Residue replacements in a minibinder against phospholipase D

The target was phospholipase D from Bacteria candidate phyla, possibly a single domain of it: MTRRAAAWLGITAATVPVLLALTTAWGSHAAHPAPGNFSCPVAVRFSPHGGAESAVVDTLRQGRVRVRAAVYGLTSPVIEVTLKELAQAGVQVALKTDRNQSAGKDQSALLGRLRAAGVAVEVSQSRWLLHDKFAVVDSRWVITGSYNWTTSAERRNRENILIFDCPSLATLFEAEWESITPRRP

The starting binder was: DDDDDDFEWFIVTFTLVPDGNGYTVRDASVSPRPDSDDDDDSDDDDEKRKKIAKAVIEAFATLRPH

Co-folded model of the target and the binder:
């Protein structure tokens, strides 16, 4: 079953979603946003060999304050270096990632190097997958899609990656990121 | 800088409707950036917009574990 999107061409500023987000913050838990309309600048890249890795790297490098990422697989050396450089420059870099993937030798070692560089790394303790592949940069840019942060995703798999320049959408993804908890007491 | 205009930007509009533990995307629509001379560039732009709309729908369908 295909979900059909109406083809409406819109030439509008994205200010309305910010106002809507403000109205939902006062009445309930932050993890339950209301339905919302979004109007966002968006770019797309594909893999293999379509600039997906560079899209991730270039967007992360925009970070001046904070990067929050939730990713299933992380073995890319280029993305590792990028995250380390951000942390060394004083950007608050925080990563949540999957339990089983992080038990693998390559990802485990990479996470150790990220921690040593000042990245806050949290490995999920849930038996269910953390299958996300997203990041939020400076509460403004959103990276998401099917693209794991791995060399497989860049060189072999057919993946897509979306870059949004959209503070209202970033608020939504940050709420999702914060809802990912390792385990309740 | 050689990365300043690396992205070709479009505008996506869509509605996210809460659906259990996640969201359903409704009414996704992709248009060129406003103003300037981007009104009829080609069939290539139309195909790019369709790919973006599909990718947006798929991205939110895959935010949750399956």
């Amino acid at each position: 079953m295909t979900r059909r999107a109406a083809a409406w061409l819109g030439i509008t500023a994205a200010t309305v979603p910010v106002l809507l987000a403000l109205t939902t913050a006062w009445g309930s838990h932050a993890a339950h946003p209301a339905p919302g309309n979004f109007s966002c600048p968006v770019a797309v890249r594909f893999s293999p060999h379509g600039g997906a890795e560079s899209a991730v790297v270039d967007t992360l490098r925009q970070g001046r304050v904070r990067v929050r990422a939730a990713v299933y697989g992380l073995t890319s050396p280029v993305i590792e270096v990028t995250l380390k450089e951000l942390a060394q420059a004083g950007v608050q870099v925080a990563l949540k990632t999957d339990r089983n993937q992080s038990a693998g030798k390559d990802q485990s070692a990479l996470l150790g190097r990220l921690r040593a560089a000042g990245v806050a790394v949290e490995v999920s303790q849930s038996r269910w997958l953390l299958h996300d592949k997203f990041a939020v940069v400076d509460s403004r840019w959103v990276i998401t899609g099917s693209y794991n942060w791995t060399t497989s995703a860049e060189r072999r798999n057919r993946e897509n990656i979306l870059i949004f320049d959209c503070p209202s959408l970033a608020t939504l993804f940050e709420a999702e990121w914060e809802s990912i908890t390792p385990r309740r007491p | 800088d050689d990365d300043d205009d690396d992205f070709e930007w479009f505008i996506v509009t869509f509605t996210l409707v809460p659906d259990g533990n996640g969201y359903t995307v409704r009414d996704a629509s992709v248009s060129p950036r406003p103003d300037s001379d981007d009104d009829d560039d080609s069939d290539d732009d139309d195909e790019k917009r369709k790919k973006i709309a599909k990718a947006v729908i798929e991205a939110f369908a895959t935010l949750r574990p399956h």

All structures and effects on binding described here were predicted computationally, not measured.

The first mutant was Glu8→Asp + Leu16→Pro + Ala28→Asn + Glu58→Arg. Binder Leu16 had formed a backbone hydrogen bond with target Gly36 and packed against Phe38; the other three made marginal contact or none. Affinity was expected to fall relative to the starting design, which remained the reference. The binder shifted and Pro16 lost both interactions, merely resting against Gly36. Proline lacks the amide hydrogen needed for strand pairing, making it the likeliest cause.

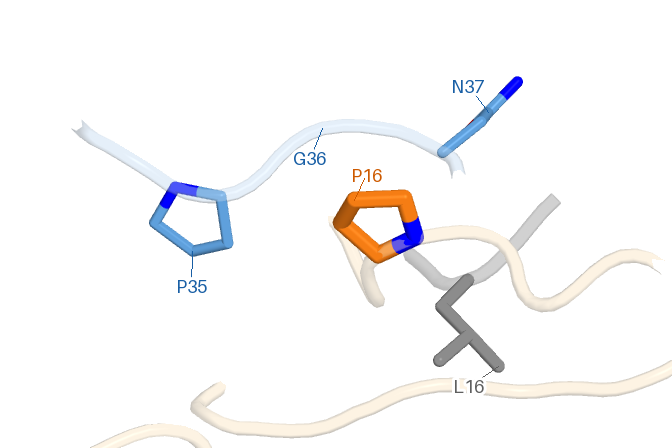
Leu16→Pro near target Pro35, Gly36 and Asn37, with the old side chain gray, the new one orange and target residues blue. Dashes in these pictures mark polar contacts in a single prediction; the discussion ignores those that don't recur across predictions.

In Thr13→Lys + Leu16→Ala + Ser31→Asn + Leu63→Phe, Thr13 had touched target Ser39, Leu16 Gly36 and Phe38, Leu63 Phe173, and Ser31 nothing. Expected affinity was essentially unchanged, and the reference stayed. Phe63 additionally reached target Leu172 and Glu176, while Lys13 and Ala16 kept the old contacts, suggesting that position 16 depended more on its backbone than on side-chain size.

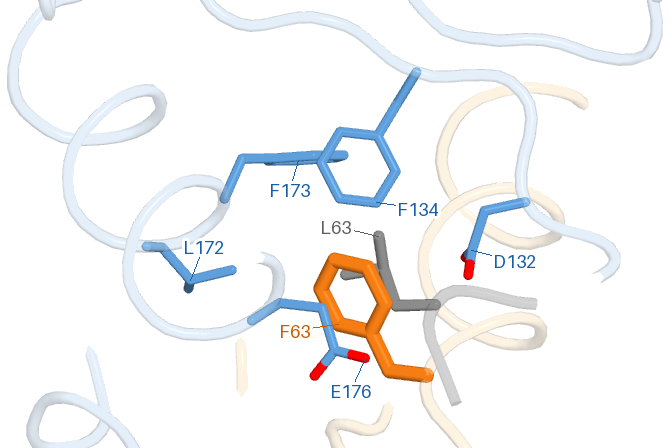
Leu63→Phe beside target Leu172, Phe173 and Glu176.

Val17→Ser + Ile52→Tyr altered a strand residue grazing target Pro35 and a helix residue packed against target Val42 and Val44. The pair was expected to reduce affinity and was dropped. The binder could not be placed reliably, so any explanation is tentative, but tyrosine may have been too bulky for the space against the valines.

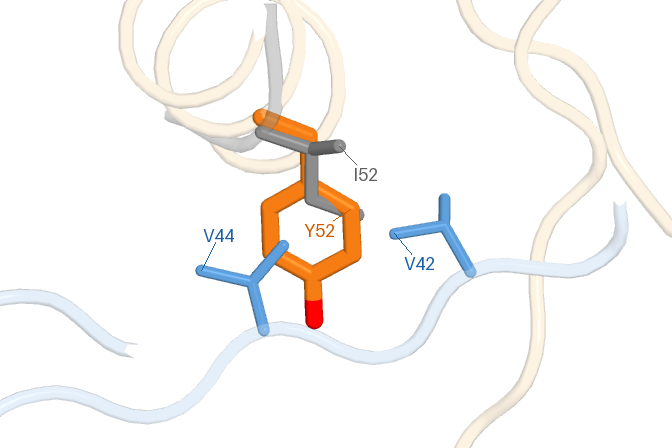
Ile52→Tyr with target Val42 and Val44.

Glu8→Leu changed a loop residue that only brushed target Val42 and Ala43. Lower affinity was expected, so glutamate stayed. Leucine made the same faint contacts, which left the result unexplained.

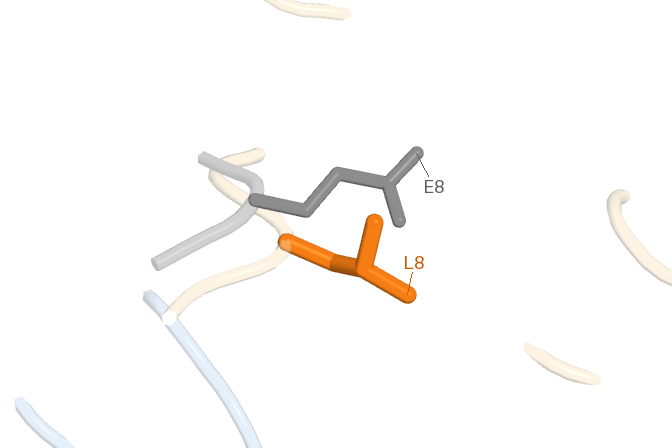
Glu8→Leu, with no target residue near enough to draw.

Next came Phe7→Tyr + Phe14→Trp. Phe7 had packed against target Ala43, Arg45, Ala55 and Ile163, while Phe14 paired with the backbone of target Phe38 and packed against it and Leu169. This mutant was expected to reduce affinity and was set aside. Tyr7 hydrogen-bonded to the backbone of target Ala55 but left Ala43 and Ile163. Trp14 reached target Cys40 and Phe164, which binder Val12 lost as the binder shifted. The larger rings may have displaced existing packing.

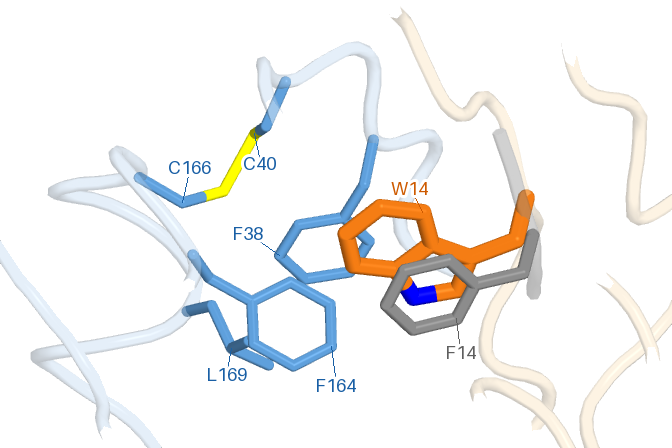
Phe14→Trp among target Phe38, Cys40, Phe164 and Leu169.

Phe7→Thr + Val56→Leu replaced the same Phe7 along with a helix residue lying against target Leu162 and Phe164. Again the expected affinity declined, and neither replacement was kept. Leu56 retained its partners, but Thr7 only skimmed target Ala43 and Arg45. Losing the ring that covered this largely nonpolar patch was the probable cost.

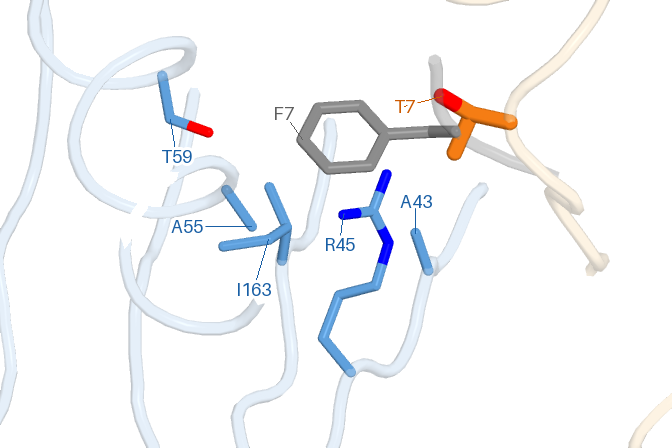
Phe7→Thr near target Ala43, Arg45, Ala55 and Ile163.

Ser31→Lys concerned a strand position without lasting target contact. No real change in affinity was expected, and serine stayed. Lysine found no partner either, which probably explains the indifference, although binder Tyr23 lost touch with target Leu172.

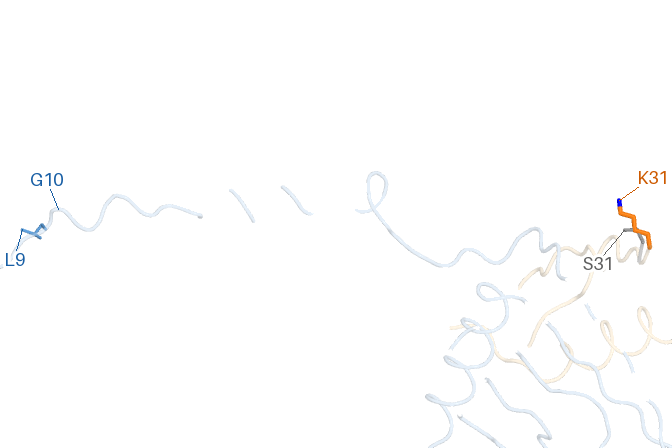
Ser31→Lys with target Leu9 and Gly10.

Ile11→Leu exchanged a side chain packed against target Cys40 and Pro41. Expected affinity held steady, so the reference did too. Despite a shift of the binder, leucine kept both contacts; either isomer apparently suited this surface.

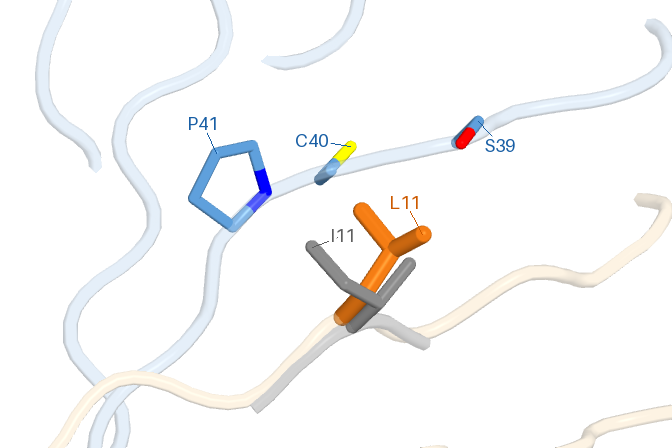
Ile11→Leu beside target Ser39, Cys40 and Pro41.

Asp4→Val fell in the binder's acidic N-terminal loop, where the aspartate had no stable partner. It was expected to enhance affinity greatly and became the reference. Val4 packed against target Asp58, Gln62 and Trp141, while binder Phe7 gained target Asp58 and binder Trp9 gained Trp141. Removing a charge probably relieved repulsion from target Asp58 and let a nonpolar side chain settle against that helix.

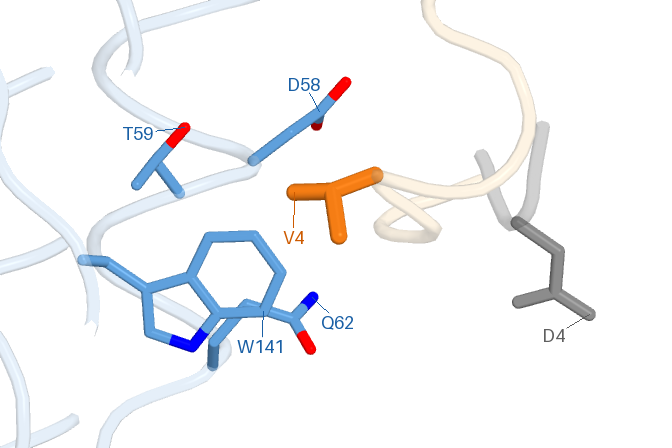
Asp4→Val near target Asp58, Thr59, Gln62 and Trp141.

In Glu58→Asp + Arg64→Lys, binder Glu58 had grazed target Asn160, and Arg64 had formed a salt bridge with target Glu176. The pair was expected to leave affinity about where it was and was not adopted. The shorter aspartate lost contact and Lys64 scarcely reached Glu176, so the salt bridge seemed to contribute little.

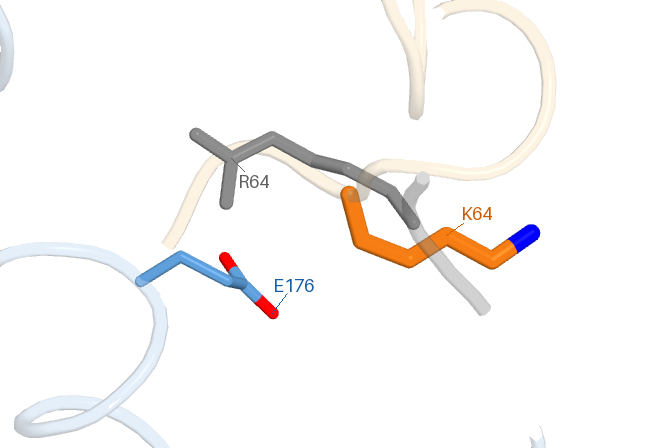
Arg64→Lys with target Glu176.

Glu8→Leu was then tested on the Val4 reference, where the glutamate still lay at the fringe of target Val42 and Ala43. A large reduction in affinity was expected, and it was discarded. Leucine's own contacts again offered no explanation, but binder Val4 lost target Asp58, hinting at a disturbed loop.

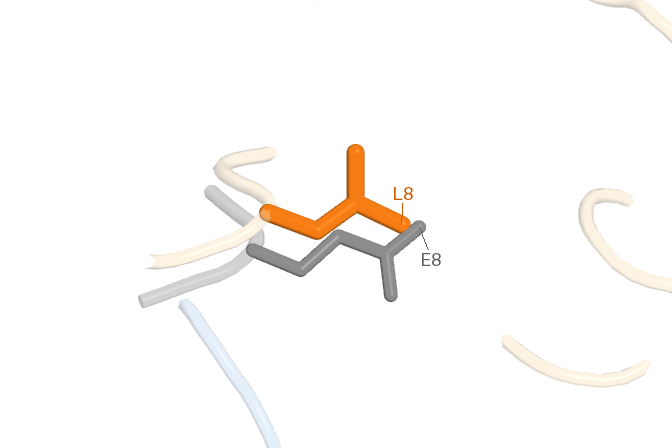
Glu8→Leu in the Val4 background, with no target residue close enough to show.

Phe10→Leu + Val12→Ala + Asn21→Lys + Ala55→Leu followed. Phe10 and Val12 had paired with the backbone of target Val42 and Cys40, respectively, and Val12 also packed against Val42 and Phe164. Asn21 had no partner, and binder Ala55 touched target Leu162. Together they were expected to enhance affinity, giving a new reference. The backbone bonds survived, though Ala12 gave up Phe164, and Lys21 touched nothing. Leu55 extended to target Phe46 and Asn160, and binder Phe14, Val17 and Pro18 gained packing on target Cys40, Pro35 and Pro33, respectively. A smaller strand residue and a larger helix residue may have improved the fit, but no replacement was tested alone.

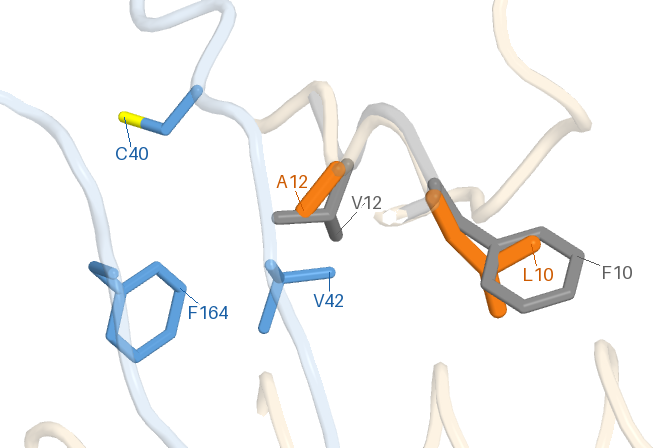
Val12→Ala and Phe10→Leu beside target Cys40, Val42 and Phe164.

In Lys51→Ala + Phe60→Met, Lys51 by then had no persistent contact, while Phe60 lay against target Phe164, Leu169 and Phe173. Higher affinity was expected, and this mutant took over as the reference. Ala51 made no contact. Met60 kept Phe164 and Leu169 but ceded Phe173 to binder Thr62, which lost a hydrogen bond to target Asp132. Flexible methionine may have let the helix sit better, although alanine could also have helped by stabilizing it.

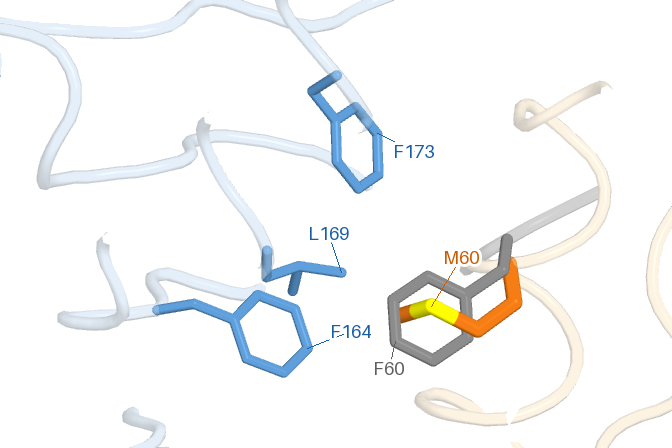
Phe60→Met among target Phe164, Leu169 and Phe173.

Val4→Lys + Ala59→Val changed the valine resting on target Asp58 and Gln62 and an alanine lightly touching target Thr144, Leu162 and Phe173. The combination was expected to reduce affinity and was not kept. Val59 packed against Thr144 and Leu162, but Lys4 found no partner, even with target Asp58 available. Binder Phe7 lost target Asp58 and Ile163, and binder Phe14 lost Leu169. The loop had probably lost its nonpolar anchor, though crowding by Val59 was also possible.

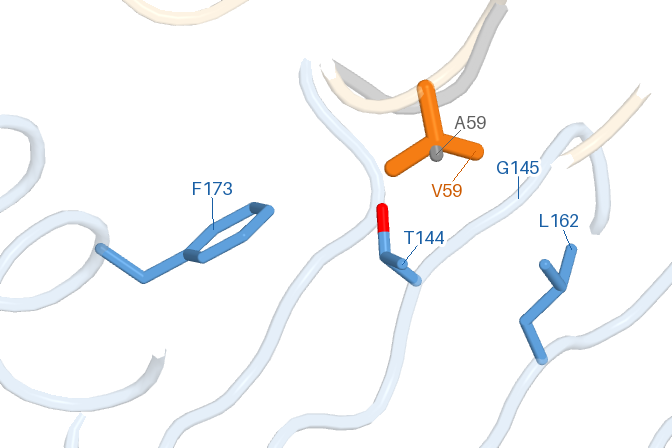
Ala59→Val near target Thr144, Leu162 and Phe173.

Leu63→Pro replaced a residue packed against target Leu172 and Phe173. Expected affinity dropped, so leucine remained. Proline touched neither, binder Thr62 lost target Phe134 and Phe173, and binder Arg64 lost a backbone hydrogen bond to target Glu176. The rigid residue probably redirected the chain beyond the helix.

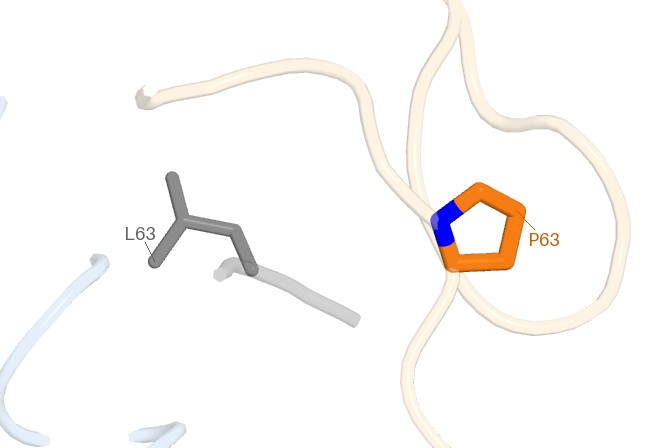
Leu63→Pro, with no target residue within drawing range.

The best design carried Asp4→Val + Phe10→Leu + Val12→Ala + Asn21→Lys + Lys51→Ala + Ala55→Leu + Phe60→Met. Its interface was confidently predicted, and its expected affinity was far above that of the start.

Its sequence was: DDDVDDFEWLIATFTLVPDGKGYTVRDASVSPRPDSDDDDDSDDDDEKRKAIAKLVIEAMATLRPH

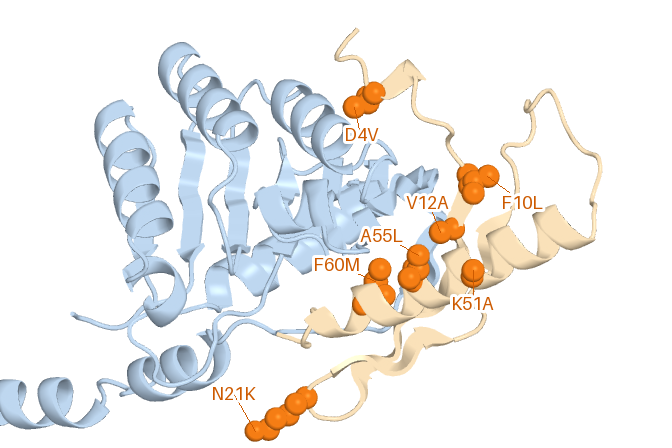
The final complex, with the target pale blue, the binder pale orange and side chains differing from the start as orange spheres.

Overall, the predictions favored a binder strand paired through positions 10, 12, 14 and 16 with target residues 36 to 42, flanked by nonpolar packing. The clearest gain came from valine at position 4, against target Asp58 and Gln62, with Phe7 and Trp9 covering target Ala43 and Ile163 nearby. On the helix side, they favored medium-sized hydrophobic residues, Ile52, Leu55, Val56, Met60 and Leu63, over the target surface running from Val44 and Phe46 through Leu162 and Phe164 to Phe173. They disfavored leucine in place of Glu8 and proline at 63. On weaker evidence from combined replacements, they also argued against lysine at 4, proline at 16, tyrosine or threonine at 7, and bulkier rings at 14 or 52.